Antibody variants against a glutaredoxin family protein

The target is a glutaredoxin family protein from an Actinomycetes bacterium.

Target sequence: MQSITVRLIGKPGCHLCDEANLVIEQVVKSFSNVVVEHRNLSEKTEWESEYGDKIPVIHIDDQEFAYWRVDAGALADELLSRGGLPEASESE

Starting antibody VH and VL, each numbered sequentially: VH: QVQLVESGGGLIQPGGSLRLSCAASGFTISSYYMSWVRQAPGKGLEWVSVIYLSGNTDYADSVKGRFTISRDNSKNTLYLQMNSLRAEDTAVYYCARETPRGFYFDYWGQGTLVTVSS VL: QSALTQPPSASGSPGQSVTISCTGTSSDIGRLNLVSWYQQHPGKAPKLMIYEVSKRASGVPDRFSGSKSGNTASLTVSGLQAEDEADYYCSSVVSSDFLPVFGGGTKLTVL

All structures and binding effects here are model predictions, and experiments might show something different.

Q: VL Leu34 packs against target Trp68, while VL Asp97 makes no steady contact. What does VL Leu34→Val + VL Asp97→Tyr do?

A: It is expected to hurt badly, leaving no reliable binding pose. The shorter valine may fall short of the indole ring, though the tyrosine could also be responsible.

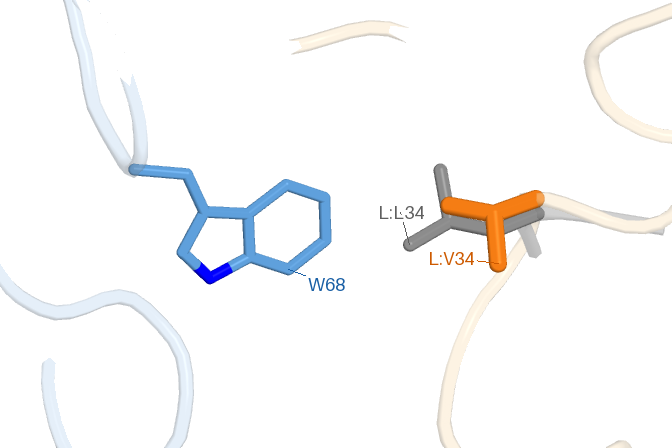
VL Leu34→Val is overlaid on the earlier design's pose near target Trp68, with the old side chain gray, the new one orange and target residues blue. Here and below, any dashes link polar atoms that lie close in one sampled model; the text counts only contacts that most of the models share.

Q: VH Ser54 hydrogen-bonds to target Glu19, and VH Arg101 forms a salt bridge with target Asp71. What about VH Ser54→Glu + VH Arg101→Asn?

A: The modelled interaction gets much weaker, and the antibody's placement becomes uncertain. A carboxylate beside target Glu19 probably brings repulsion, although the two mutations cannot be separated.

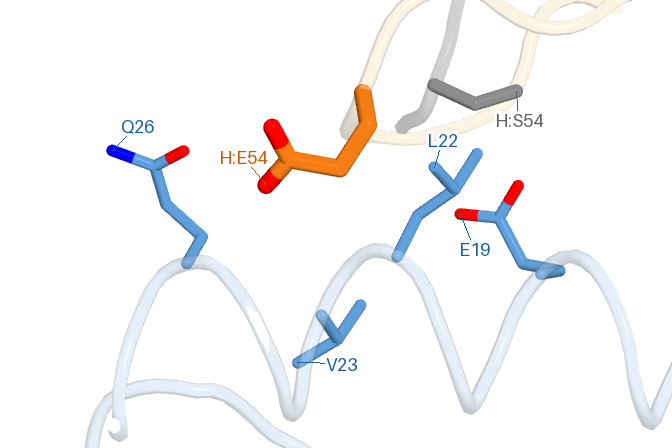
VH Ser54→Glu is shown with target Glu19, Leu22, Val23 and Gln26.

Q: VH Asp58 only grazes target His15. How does VH Ser54→Asn + VH Asp58→Tyr fare, again replacing the serine bonded to target Glu19?

A: The pair is predicted to be harmless, with no clear gain. VH Asn54 keeps the hydrogen bonds and packs against target Glu19 and Leu22, while VH Tyr58 rests on target His15. VH Tyr33 and Leu53 also gain contact with target Glu19. A neutral donor seems acceptable at VH 54, but extra contacts need not improve a design.

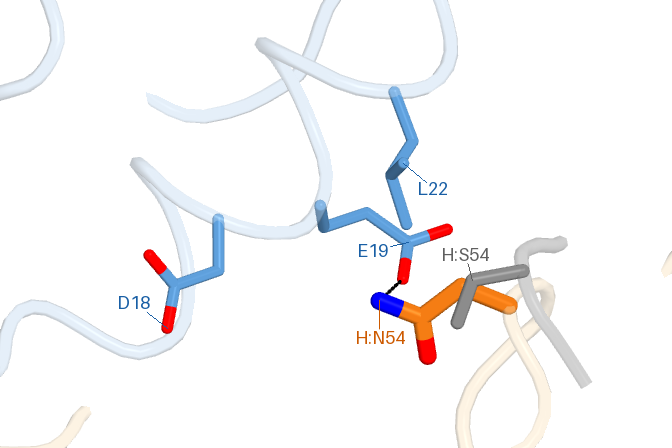
VH Ser54→Asn is shown with target Asp18, Glu19 and Leu22.

Q: VH Asn56 brushes target Glu19, much as VH Asp58 brushes target His15. What follows from VH Asn56→Ser + VH Asp58→Glu?

A: The modelled interaction stays about the same. The serine remains marginal and the glutamate finds no steady partner, suggesting that these edge positions contribute little. The starting design is still the running best.

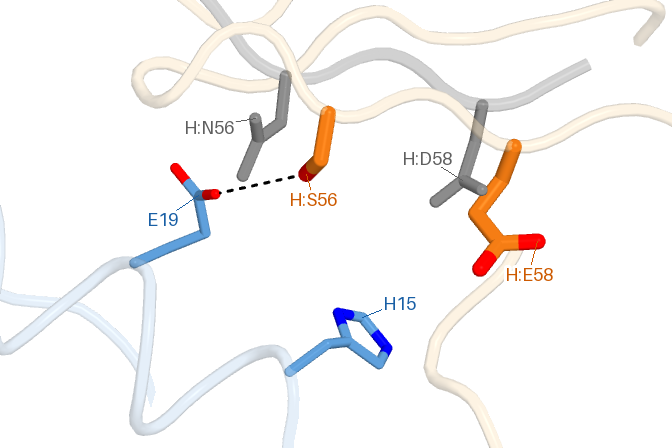
VH Asn56→Ser + VH Asp58→Glu is shown with target His15 and Glu19.

Q: VH Arg101 pairs with target Asp71, and VL Phe98 packs against target Leu16 and Trp68. What is the effect of VH Arg101→Ala + VL Phe98→Lys?

A: This is predicted to destabilize the complex, and no dependable pose emerges. Placing a charged lysine against a hydrophobic patch is a plausible cause, though it is not tested alone.

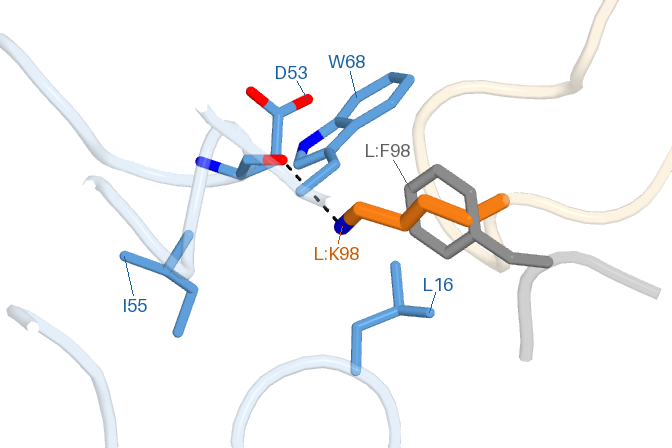
VL Phe98→Lys is shown with target Leu16, Asp53, Ile55 and Trp68.

Q: VH Ser54 bonds to target Glu19, and VL Leu32 lies against target Trp68. What happens with VH Ser54→Thr + VL Leu32→His?

A: It is expected to help, and becomes the running best. Threonine keeps the hydrogen bonds and adds packing against target Glu19, perhaps through its extra methyl group. Histidine maintains contact with target Trp68. Either mutation could supply the gain, and both carry forward.

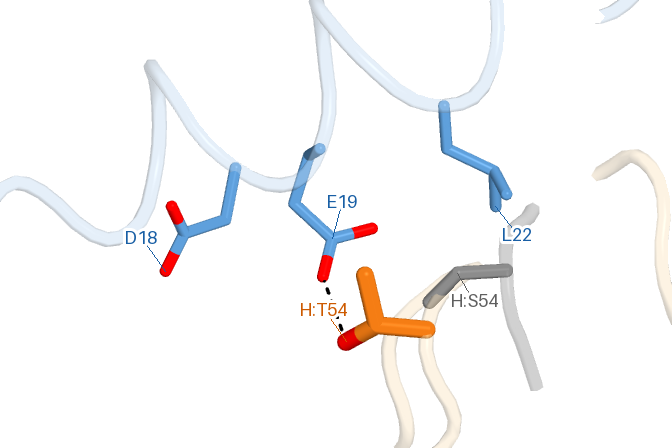
VH Ser54→Thr is shown with target Asp18, Glu19 and Leu22.

Q: VH Pro100 lightly touches target Arg69, Val70 and Asp71, while VL Ser95 has no steady partner. What about VH Pro100→Leu + VL Ser95→Arg?

A: The variant is predicted to be very harmful and has no convincing pose. Proline restricts the backbone, so it may hold CDR-H3 in shape despite touching so little. The bulky arginine might also disturb CDR-L3.

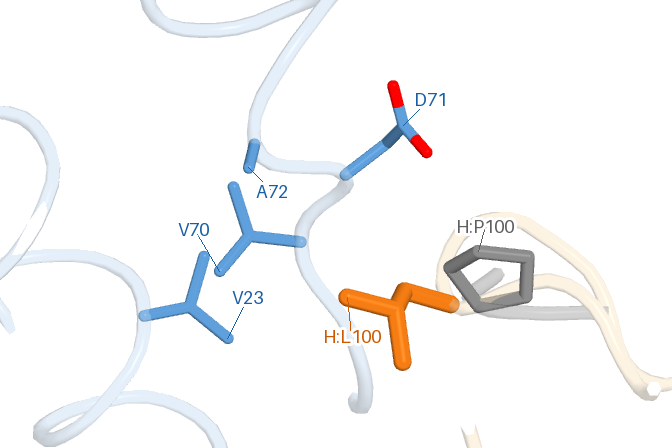
VH Pro100→Leu is shown with target Val23, Val70, Asp71 and Ala72.

Q: VH Leu53 makes a backbone hydrogen bond to target Glu19, and VL Phe98 covers target Leu16 and Trp68. How does VH Leu53→Gly + VL Phe98→Ser turn out?

A: The modelled interaction gets far weaker, without a trustworthy pose. Serine cannot match the hydrophobic surface of a phenyl ring, and glycine may loosen the loop that holds target Glu19.

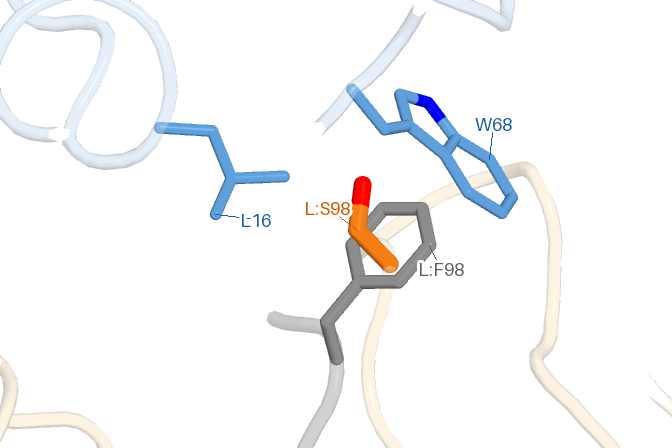
VL Phe98→Ser is shown with target Leu16 and Trp68.

Q: VH Thr99 skims target Arg69. In the running best, VH Arg101 packs against target Asp71 without its earlier salt bridge. What does VH Thr99→His + VH Arg101→Ala do?

A: It is predicted to stabilize the complex greatly, and both mutations enter the running best. Alanine still packs against target Asp71, histidine only skims target Arg69, and VL His32 loses its packing on target Trp68. These contacts do not explain the gain. They do show that the model can do without arginine here, which points to VL Lys98 as the likelier problem in the earlier pair containing this alanine.

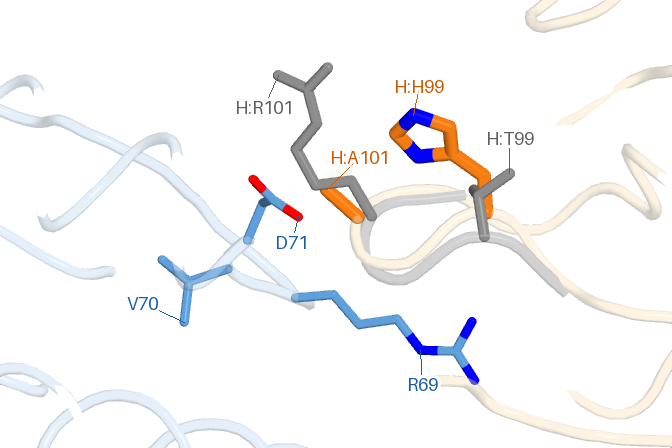
VH Thr99→His + VH Arg101→Ala is shown with target Arg69, Val70 and Asp71.

Q: The backbone of VH Leu53 bonds to target Glu19, and VH Phe103 packs against target Leu16, Trp68 and Arg69. What comes of VH Leu53→Met + VH Phe103→Gln?

A: This is expected to hurt severely, and the pose becomes unreliable. Methionine could keep a backbone bond, so suspicion falls mainly on replacing a central aromatic ring with a polar amide.

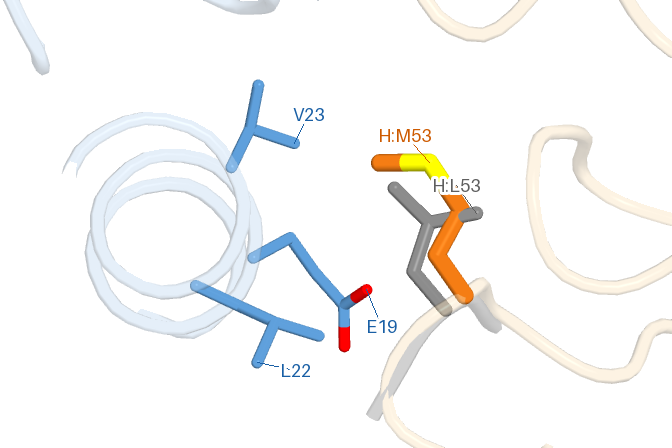
VH Leu53→Met is overlaid on the earlier design's pose near target Glu19, Leu22 and Val23.

Q: VH Asn56 sits at the fringe of target His15 and Glu19, and VH His99 at the fringe of target Arg69. How does VH Asn56→His + VH His99→Tyr fare?

A: The pair is predicted to destabilize the complex considerably. VH His56 packs against target His15, VH Tyr99 hydrogen-bonds to target Asp71, and VL His32 regains target Trp68. However, VH Gly102 loses its backbone hydrogen bond to target Arg69. The tyrosine may shift CDR-H3, at a cost the new contacts cannot repay.

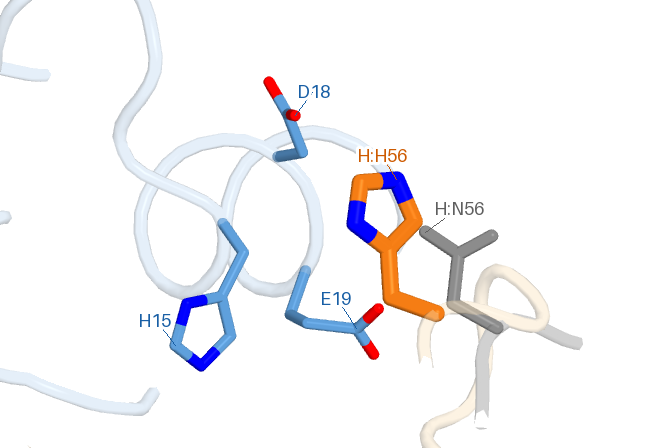
VH Asn56→His is shown with target His15, Asp18 and Glu19.

Q: VH Thr54 bonds to and packs against target Glu19, and VH Pro100 now rests on target Asp71. What about VH Thr54→His + VH Pro100→Ile?

A: The modelled interaction gets much weaker, with no settled pose. Histidine may fit poorly where serine, asparagine and threonine are accommodated, and removing the proline may again alter CDR-H3.

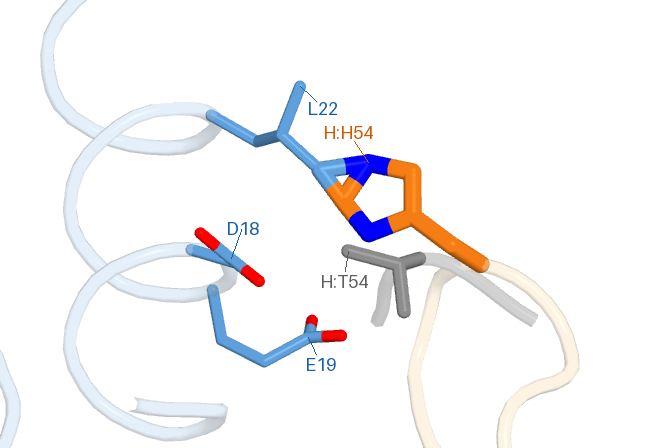
VH Thr54→His is shown with target Asp18, Glu19 and Leu22.

Q: VH Tyr52 packs against target His15 and Glu19, and VL Leu34 against target Trp68. What follows from VH Tyr52→Val + VL Leu34→Tyr?

A: It is predicted to be very harmful, leaving the binding geometry uncertain. Valine gives up a broad surface against the target helix, while tyrosine may crowd the tryptophan. Either could be to blame.

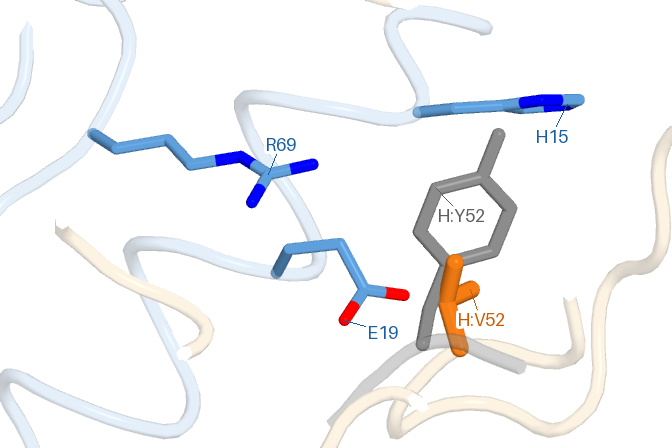
VH Tyr52→Val is shown with target His15, Glu19 and Arg69.

Q: VH Phe103 and VL Phe98 both pack against target Leu16 and Trp68, with the former also reaching target Arg69. What happens with VH Phe103→Ser + VL Phe98→Val?

A: The variant is expected to hurt a great deal. Valine keeps both contacts, but serine merely grazes target Arg69. VH Asn56 gains packing on target His15 and a hydrogen bond to target Asp18, and VL His32 returns to target Trp68. These peripheral gains apparently cannot replace the aromatic core.

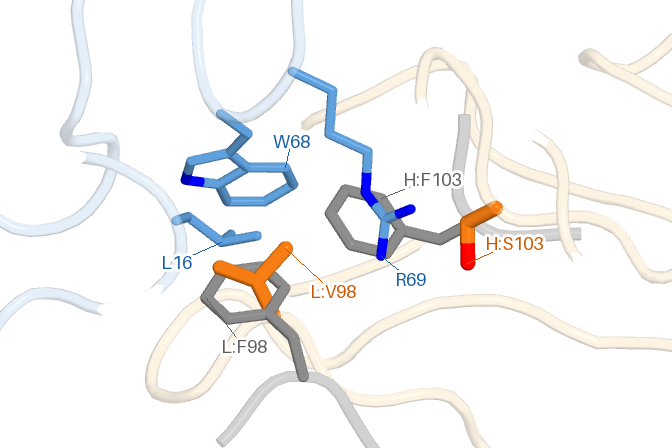
VH Phe103→Ser + VL Phe98→Val is shown with target Leu16, Trp68 and Arg69.

Q: VL Arg31 forms a salt bridge with target Asp53, while VL His32 hardly reaches target Trp68. What does VL Arg31→Gly + VL His32→Tyr do?

A: The modelled interaction gets stronger, and both mutations are kept. Glycine makes no steady contact, but tyrosine packs against target Trp68 and hydrogen-bonds to the backbone of target Asp53. Its ring and hydroxyl may together outweigh the lost salt bridge, though glycine could also help the loop adjust.

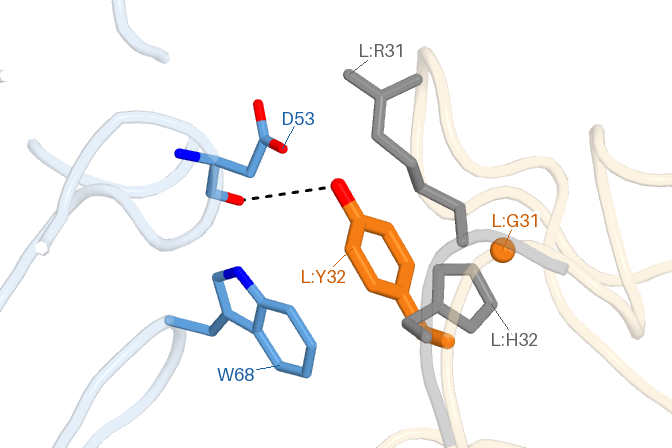
VL Arg31→Gly + VL His32→Tyr is shown with target Asp53 and Trp68.

That variant is the best overall, with a confidently modelled interface and predicted binding far better than the start. It carries VH Ser54→Thr + VH Thr99→His + VH Arg101→Ala + VL Arg31→Gly + VL Leu32→Tyr.

Final sequences: VH: QVQLVESGGGLIQPGGSLRLSCAASGFTISSYYMSWVRQAPGKGLEWVSVIYLTGNTDYADSVKGRFTISRDNSKNTLYLQMNSLRAEDTAVYYCAREHPAGFYFDYWGQGTLVTVSS VL: QSALTQPPSASGSPGQSVTISCTGTSSDIGGYNLVSWYQQHPGKAPKLMIYEVSKRASGVPDRFSGSKSGNTASLTVSGLQAEDEADYYCSSVVSSDFLPVFGGGTKLTVL

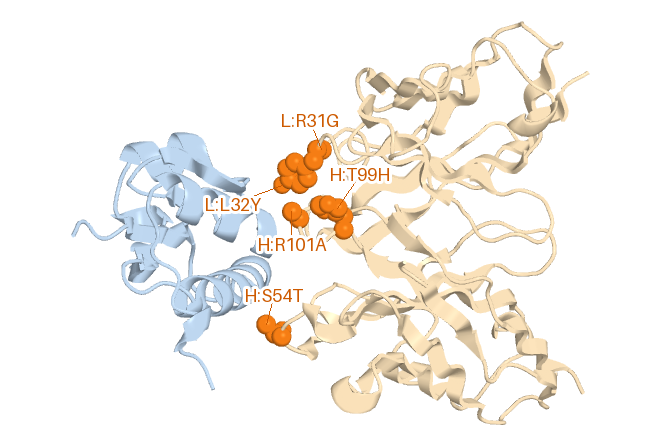
The final complex shows the target in pale blue and the antibody in pale orange, with side chains that differ from the start as orange spheres.

What does this target want from a binder? The predictions favor hydrophobic cover over target Leu16 and Trp68, supplied by phenylalanines at VH 103 and VL 98. Leucine at VL 34 and tyrosine at VL 32 flank the tryptophan, the tyrosine also reaching the backbone of target Asp53.

Around target Glu19, they favor a compact, neutral donor such as threonine at VH 54, the backbone bond from VH Leu53, and packing from VH Tyr33 and Tyr52. Target Arg69 is held by a salt bridge from VH Glu98 and a backbone bond from VH Gly102, while VH Pro100 and Ala101 lie against target Asp71. The starting salt bridges to target Asp53 and Asp71 appear dispensable.

Because mutations come in pairs, individual preferences remain inferences. With that caution, the predictions argue against shrinking the central phenylalanines or making them polar, putting an acid or histidine at VH 54, replacing VH Pro100, resizing VL Leu34, or trading the backbone bond to target Arg69 for contacts at the edge.